The target is a protein from Enterocloster that contains an iron hydrogenase large subunit C-terminal domain. Its binding site combines helical surfaces with neighbouring loops, and the binder is a nanobody.

Target: MKYIWINPVAENMYTREALGCFLKKHGLIQVRCNKDWGVVVKEKYKAQVGAGPDTVADMRCPVAGRMAADYLYRQGEHGSGEPIRGKQGPSLVIPDIEPILIHCAREISGRRDLCDGQKLITTPCQALADAGNALKLKDTRFLTWNGLLQELGDTVEGTCAEYSVQAGVKTCLKSSPIPPGFFENLGIDTVSLTGEENIREYFEGKSWKQVRLVEMLCCHMGCHNGDGVTTDEKKV

Starting nanobody: QVQLVETGGGLVQPGGSLRLSCTASGFFVIYSFMTWYRQAPGKQRELVAVILSDGRTTNYTDSVRGRFTISRDNTKNMVYLQMNSLKPEDTAVYYCNVNYSTSWGQGTQVTVSS

The predicted pose of the binder on its target:
Amino acid sequence: MKYIWINPVAENMYTREALGCFLKKHGLIQVRCNKDWGVVVKEKYKAQVGAGPDTVADMRCPVAGRMAADYLYRQGEHGSGEPIRGKQGPSLVIPDIEPILIHCAREISGRRDLCDGQKLITTPCQALADAGNALKLKDTRFLTWNGLLQELGDTVEGTCAEYSVQAGVKTCLKSSPIPPGFFENLGIDTVSLTGEENIREYFEGKSWKQVRLVEMLCCHMGCHNGDGVTTDEKKV
Amino acid sequence: QVQLVETGGGLVQPGGSLRLSCTASGFFVIYSFMTWYRQAPGKQRELVAVILSDGRTTNYTDSVRGRFTISRDNTKNMVYLQMNSLKPEDTAVYYCNVNYSTSWGQGTQVTVSS
Repeated sequence: MKYIWINPVAENMYTREALGCFLKKHGLIQVRCNKDWGVVVKEKYKAQVGAGPDTVADMRCPVAGRMAADYLYRQGEHGSGEPIRGKQGPSLVIPDIEPILIHCAREISGRRDLCDGQKLITTPCQALADAGNALKLKDTRFLTWNGLLQELGDTVEGTCAEYSVQAGVKTCLKSSPIPPGFFENLGIDTVSLTGEENIREYFEGKSWKQVRLVEMLCCHMGCHNGDGVTTDEKKV
Repeated sequence: QVQLVETGGGLVQPGGSLRLSCTASGFFVIYSFMTWYRQAPGKQRELVAVILSDGRTTNYTDSVRGRFTISRDNTKNMVYLQMNSLKPEDTAVYYCNVNYSTSWGQGTQVTVSS
């Protein structure tokens, strides 16, 4: 048996019928999580913000998370190798909260009803795939959506080549179905950033000290511009 | 969710060598900077070495520079501390850490004594 959990960006690139035909053609059984991991992740961030006064960095995007970690390292005055003691230290917290996709992958990997097969987890970018594979989850492999298509030597017929915005939901490759604003409605003073340069500039300006949560997605406007779901070799 | 397990400590004579290992498992480990700390009895935990996620950018506290080498292997989820020319003042419990977090492993004891 070969099970597949499909990242939301890729799932929204195609009609349900076209994707279904593609999966059947390649002997892939689509699986979904039993648990709403989006709600769980939101609650974890809410708890992290409530645990202290520091500003919390959103770690859902591993590239943005690395930028926050690198920033935290530099703020520690690392030229001497001395730890940040005797000062208030950085007021930025890098929480140990995994992305929704990883929570999903851990459920899929551990499900007893799926133990008879391999599990494929598709990602919108290579950074997520690399970090997921580093976990070495049992009978579970991460690859970008584009990496899956290349491995199968195929494409999905009935694609959303005609991109459009539907009522309140941006479909096709113009926007992420996991957009900025994930933390809206939590009552938390939040800033939302997309794009590497915007994130870097924001940290250098130290405006993060004025908010409780910094939402960050490395790709411009969200994960739909990730290198695992786009075909354009140039940066967007 | 990051799990840290330090190994490789032991008793060694002055001038000897040890190699410490840290198994660091977690989603963010390959994108995180890693540190080794040490804590001698009655003293505060102190930074020993840092390695960034690129596996090449390193820094050391002055007392170990030239004697200790930090390295990492992301394919094995491992961080290492090669300790050469060990001195009695290197005696401590050694800990690895991720992104200056407050989560700690049990550490591994290094004792340098004749």

Numbering runs sequentially along each chain, without an antibody scheme. Every structure here, and every gain or loss, is a computed estimate rather than a measurement. Each variant is built on the incumbent, the best design up to that point.

Problem: Is the variant with p.Gly26Tyr, p.Phe27Trp and p.Tyr100Trp predicted to bind better than the starting design, worse, or the same?

Solution: Better, and it becomes the incumbent. In CDR1, Tyr26 brushes the target's Ile94 to Asp96, while Trp27 trades target Leu128 for Met59. In CDR3, Trp100 gives up a hydrogen bond to target His78 but reaches Tyr73 and Gly81. Broader aromatic contact may help, though no single change can take the credit.

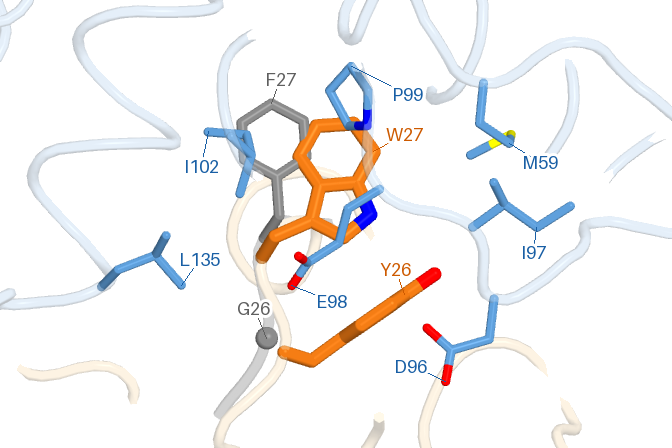
The changes p.Phe27Trp and p.Gly26Tyr near target Met59, Asp96 and Pro99, with old side chains gray, new ones orange and target residues blue. Dashes in these pictures mark polar contacts in a single prediction; a bond that most other predictions lack is treated as absent in the text.

Problem: If p.Ile30Phe were the only difference from the incumbent, would predicted binding remain the same?

Solution: No, it would decrease. This CDR1 position moves from target Asp130 to Ala134, and framework Tyr37 and Asn77 lose hydrogen bonds to the target's backbone. The ring may be too bulky here.

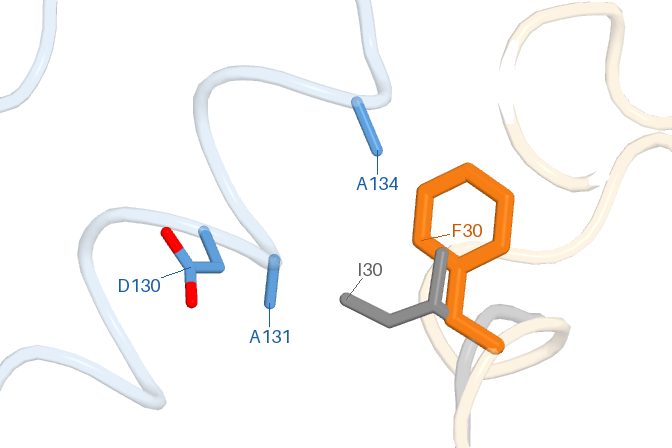
The change p.Ile30Phe beside target Asp130, Ala131 and Ala134.

Problem: Does the variant with p.Trp27Phe, p.Leu52Met and p.Trp100Leu lose or gain predicted affinity?

Solution: It loses affinity. Phe27 exchanges target Met59 for Leu128, and Leu100 retains only Leu72. Met52, in CDR2, adds target Asp70 alongside Tyr73. Shrinking the large rings is a plausible cause, but these changes are not separated.

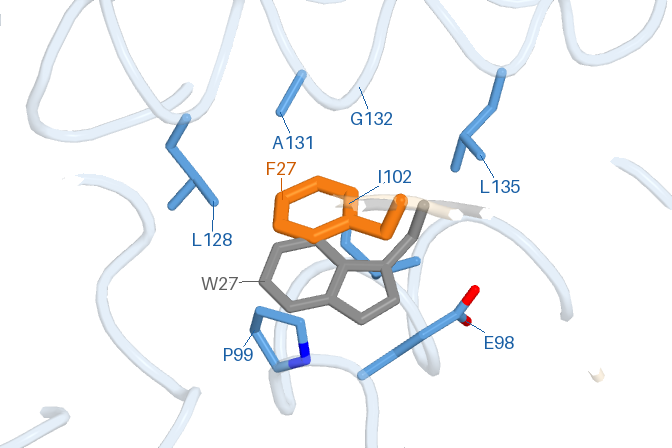
The change p.Trp27Phe among target Pro99, Ile102, Leu128 and Leu135.

Problem: How do p.Phe28Leu, p.Tyr31Asn and p.Leu52Lys affect predicted recognition of the target?

Solution: Recognition suffers greatly, and no reliable binding arrangement emerges. In the incumbent, Phe28 and Tyr31 of CDR1 both cover target Pro62 and Arg66, while Leu52 rests on Tyr73. Removing those rings while adding a charge probably costs too much nonpolar contact.

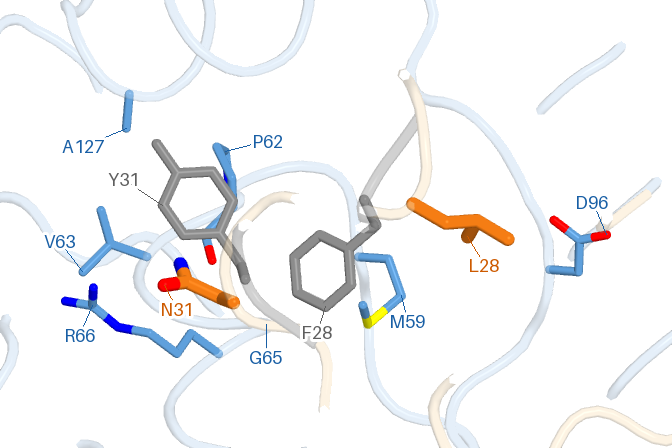
The changes p.Tyr31Asn and p.Phe28Leu, overlaid on the earlier design's pose near target Pro62, Arg66 and Ala127.

Problem: Is p.Tyr31Leu a predicted upgrade?

Solution: No, a downgrade. Leucine keeps target Pro62 and Arg66 and adds Met59, but cannot make tyrosine's hydrogen bond to the backbone of Ala127. The binder's Phe28 also loses target Pro62, Gly65 and Arg66, suggesting that Tyr31 helps position its neighbour.

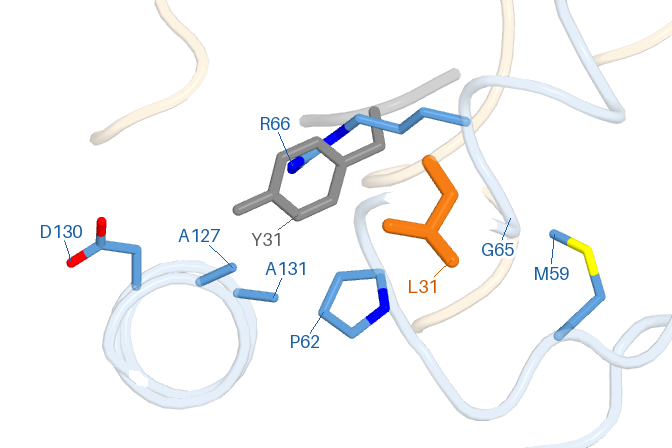
The change p.Tyr31Leu near target Met59, Pro62, Arg66 and Ala127.

Problem: Is the p.Asn99Tyr variant expected to bind better, worse, or the same?

Solution: Worse. Asn99, in CDR3, only grazes target Ala69 and Ile94, yet the larger tyrosine finds no lasting partner. The adjacent Trp100 loses target Tyr73, so the added bulk may disturb the binder's loop.

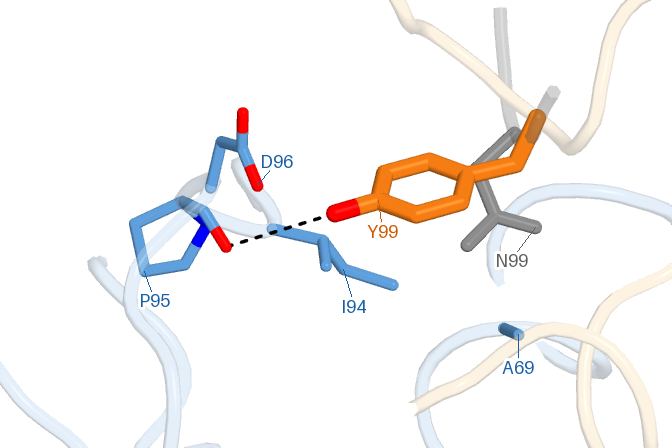
The change p.Asn99Tyr near target Ala69 and Ile94.

Problem: With p.Ile30Glu, p.Phe33Tyr and p.Ser53Gly together, would predicted binding remain the same?

Solution: No, it would decrease sharply. Tyr33, in CDR1, gains a hydrogen bond to target Asp70, but Glu30 hardly meets Asp130, whose like charge may repel it. Gly53, in CDR2, loses serine's faint contact with target Arg66 and Asp70. The binder settles differently, and its Phe28 sheds much of its contact.

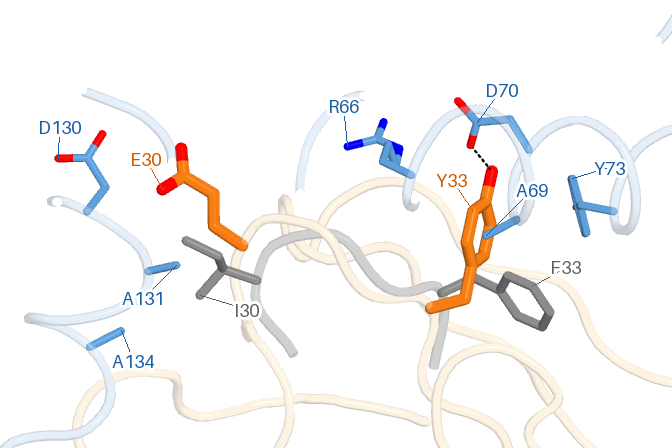
The changes p.Phe33Tyr and p.Ile30Glu near target Asp70, Tyr73 and Asp130.

Problem: Does p.Phe28Trp lose or gain predicted affinity?

Solution: It loses a great deal. Phenylalanine lies against target Met59, Pro62, Gly65 and Arg66, whereas tryptophan keeps only Met59. The larger ring apparently cannot sit as closely against this helix.

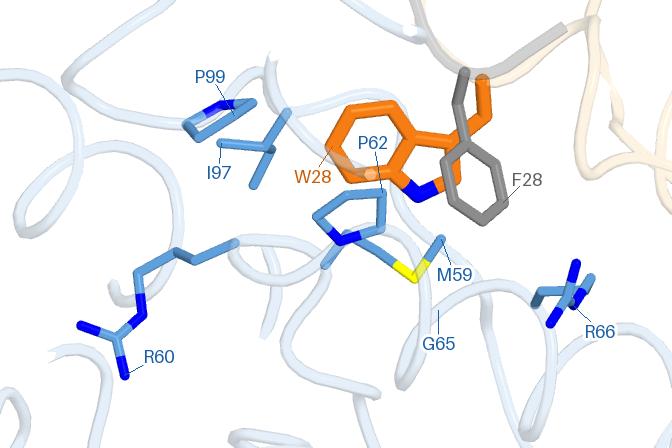
The change p.Phe28Trp beside target Met59, Pro62, Gly65 and Arg66.

Problem: What do p.Trp27Ile, p.Tyr31Glu and p.Phe33Met do to predicted recognition?

Solution: Recognition suffers badly, with no dependable placement of the binder. The replaced rings cover the target's Pro99 patch, Pro62 and Arg66, and Ala69 and Tyr73, respectively. Removing them together probably strips CDR1 of its hold.

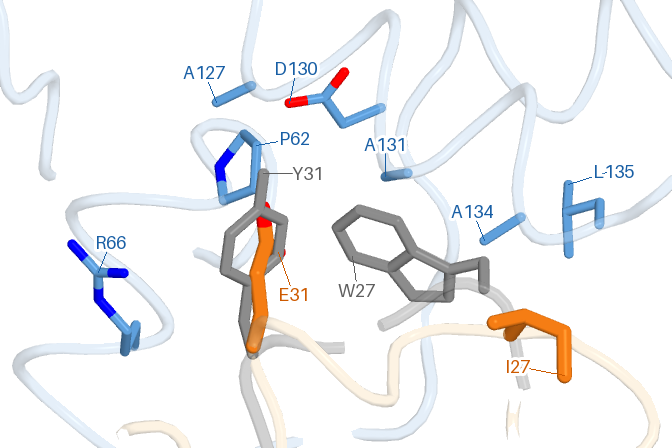
The changes p.Trp27Ile and p.Tyr31Glu, overlaid on the earlier design's pose near target Arg66, Ala127 and Leu135.

Problem: Is p.Tyr26Gln an upgrade in the predictions?

Solution: No, a downgrade. Glutamine sits against target Asp96, which tyrosine only brushes, and the binder's Trp27 gains a hydrogen bond to the backbone of target Ile97. Framework Asn77 loses its bond to target Ala134. These mixed contacts do not clearly explain the result.

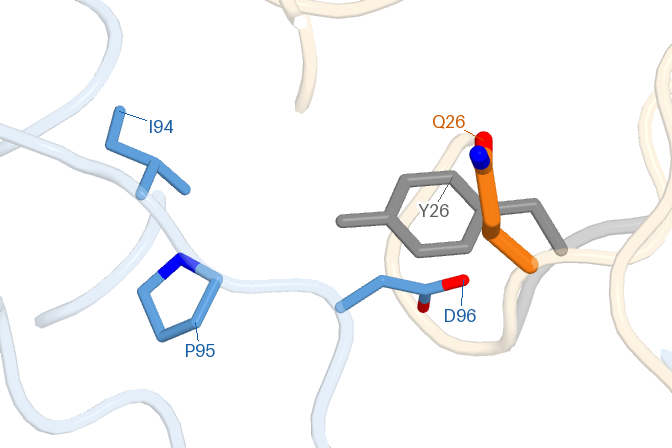
The change p.Tyr26Gln beside target Ile94, Pro95 and Asp96.

Problem: Is p.Trp100Phe predicted to bind better, worse, or the same?

Solution: Better, so this variant becomes the incumbent. Phenylalanine keeps target Leu72 and Tyr73 while releasing Gly81. The binder's Asn99 now rests on target Ile94, although Trp27 loses Ile102 and Leu135. The compact ring may seat CDR3 more comfortably, but contacts alone do not settle it.

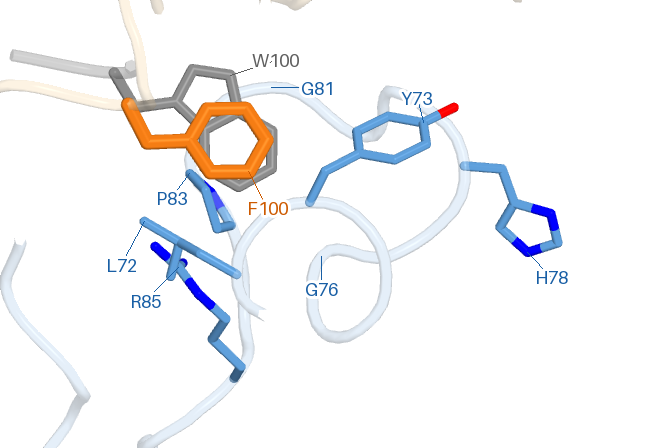
The change p.Trp100Phe near target Leu72, Tyr73 and Gly81.

Problem: With p.Tyr31Leu, p.Leu52Ile and p.Phe100Tyr, would predicted binding remain the same?

Solution: No, it would fall steeply. Leu31 again lacks the hydrogen bond to target Ala127, and Tyr100 loses target Tyr73, which Ile52 still touches. Leu31 is already unfavourable alone, but each change's share here is unknown.

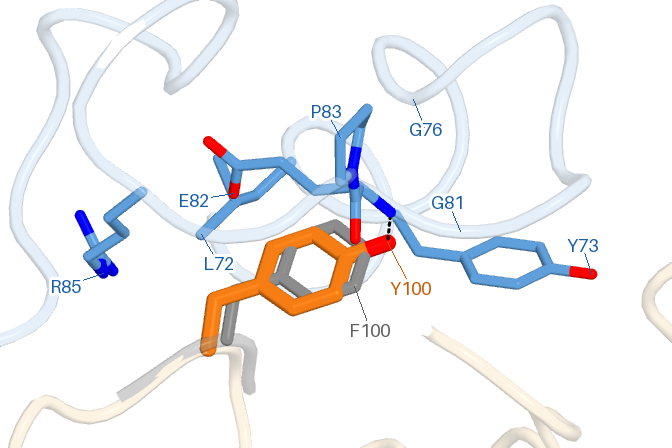
The change p.Phe100Tyr near target Leu72 and Tyr73.

Problem: Does the variant with p.Trp27Tyr, p.Val50Tyr and p.Phe100Trp lose or gain predicted affinity?

Solution: It loses heavily, despite new hydrogen bonds. Tyr27 bonds to the target backbone at Met59, Trp100 to the backbone at Leu72, and Tyr50, in CDR2, to Tyr73. Tyr27 also trades target Ala131 for Leu135, and Trp100 undoes the earlier gain. Hydrogen bonds must repay the cost of displacing water, and these may not.

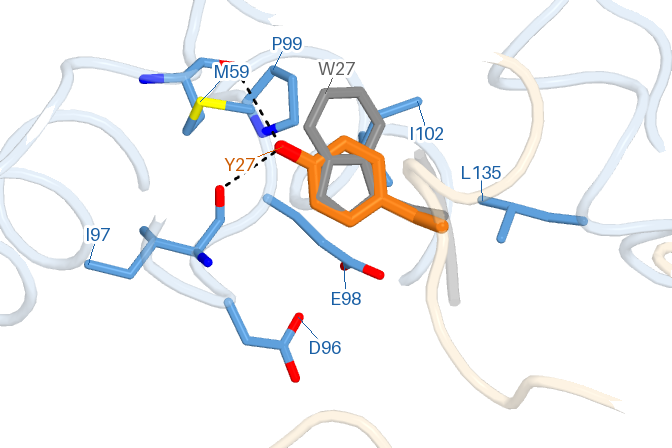
The change p.Trp27Tyr near target Met59, Glu98, Pro99 and Leu135.

Problem: How does p.Tyr31Glu alone affect predicted recognition?

Solution: Recognition suffers severely. Glutamate forms a salt bridge with target Arg66 but abandons Pro62 and Ala127, and the binder's Trp27 loses target Ala131. The charge pair seems a poor substitute for a ring that both covers the surface and bonds to the backbone.

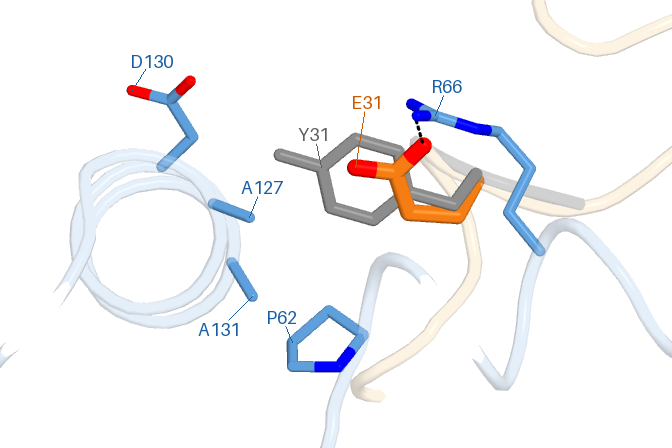
The change p.Tyr31Glu near target Pro62, Arg66 and Ala127.

Problem: Is p.Ser53Glu a predicted upgrade?

Solution: No, a large downgrade. Serine only skims target Arg66, whereas glutamate forms a salt bridge with it. The binder repositions, gaining some contacts while its Asn99 loses target Ile94. Reaching the arginine may pull it from a better fit.

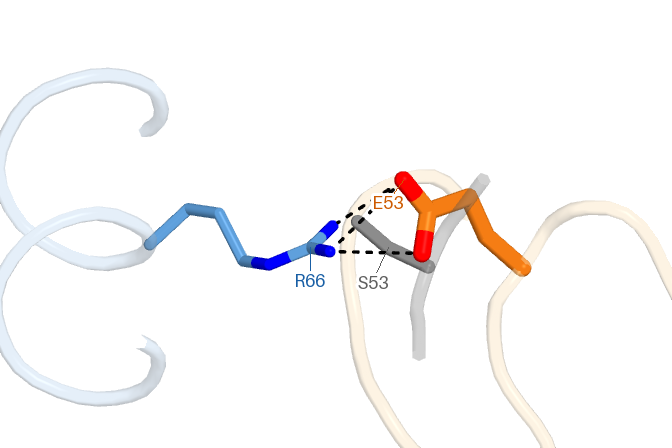
The change p.Ser53Glu beside target Arg66.

The best design overall carries p.Gly26Tyr, p.Phe27Trp and p.Tyr100Phe relative to the start. It is predicted to bind far better, with a confidently modelled interface.

Final nanobody: QVQLVETGGGLVQPGGSLRLSCTASYWFVIYSFMTWYRQAPGKQRELVAVILSDGRTTNYTDSVRGRFTISRDNTKNMVYLQMNSLKPEDTAVYYCNVNFSTSWGQGTQVTVSS

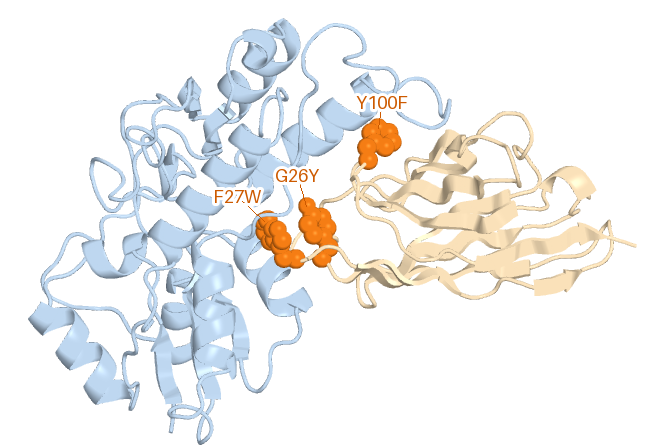
The final complex, with the target pale blue, the binder pale orange and side chains that differ from the start as orange spheres.

For this target, the predictions favor an aromatic CDR1. Trp27 covers target Met59, Glu98, Pro99 and Ala131, and Phe28 fits against Pro62, Gly65 and Arg66. Tyr31 combines a ring with a hydrogen bond to the backbone of target Ala127. At the edges, Tyr26 beside target Asp96 fares better than glutamine, and Ile30 beside Asp130 better than phenylalanine.

Around target Tyr73, the favored design gathers nonpolar side chains: Phe33, Val50, Leu52 and Phe100, with the last also covering target Leu72. The predictions argue against extra bulk at binder positions 28, 30, 99 and 100, and against glutamate at 31 or 53, even when it pairs with target Arg66. Close-fitting rings appear to matter more here than added salt bridges or hydrogen bonds.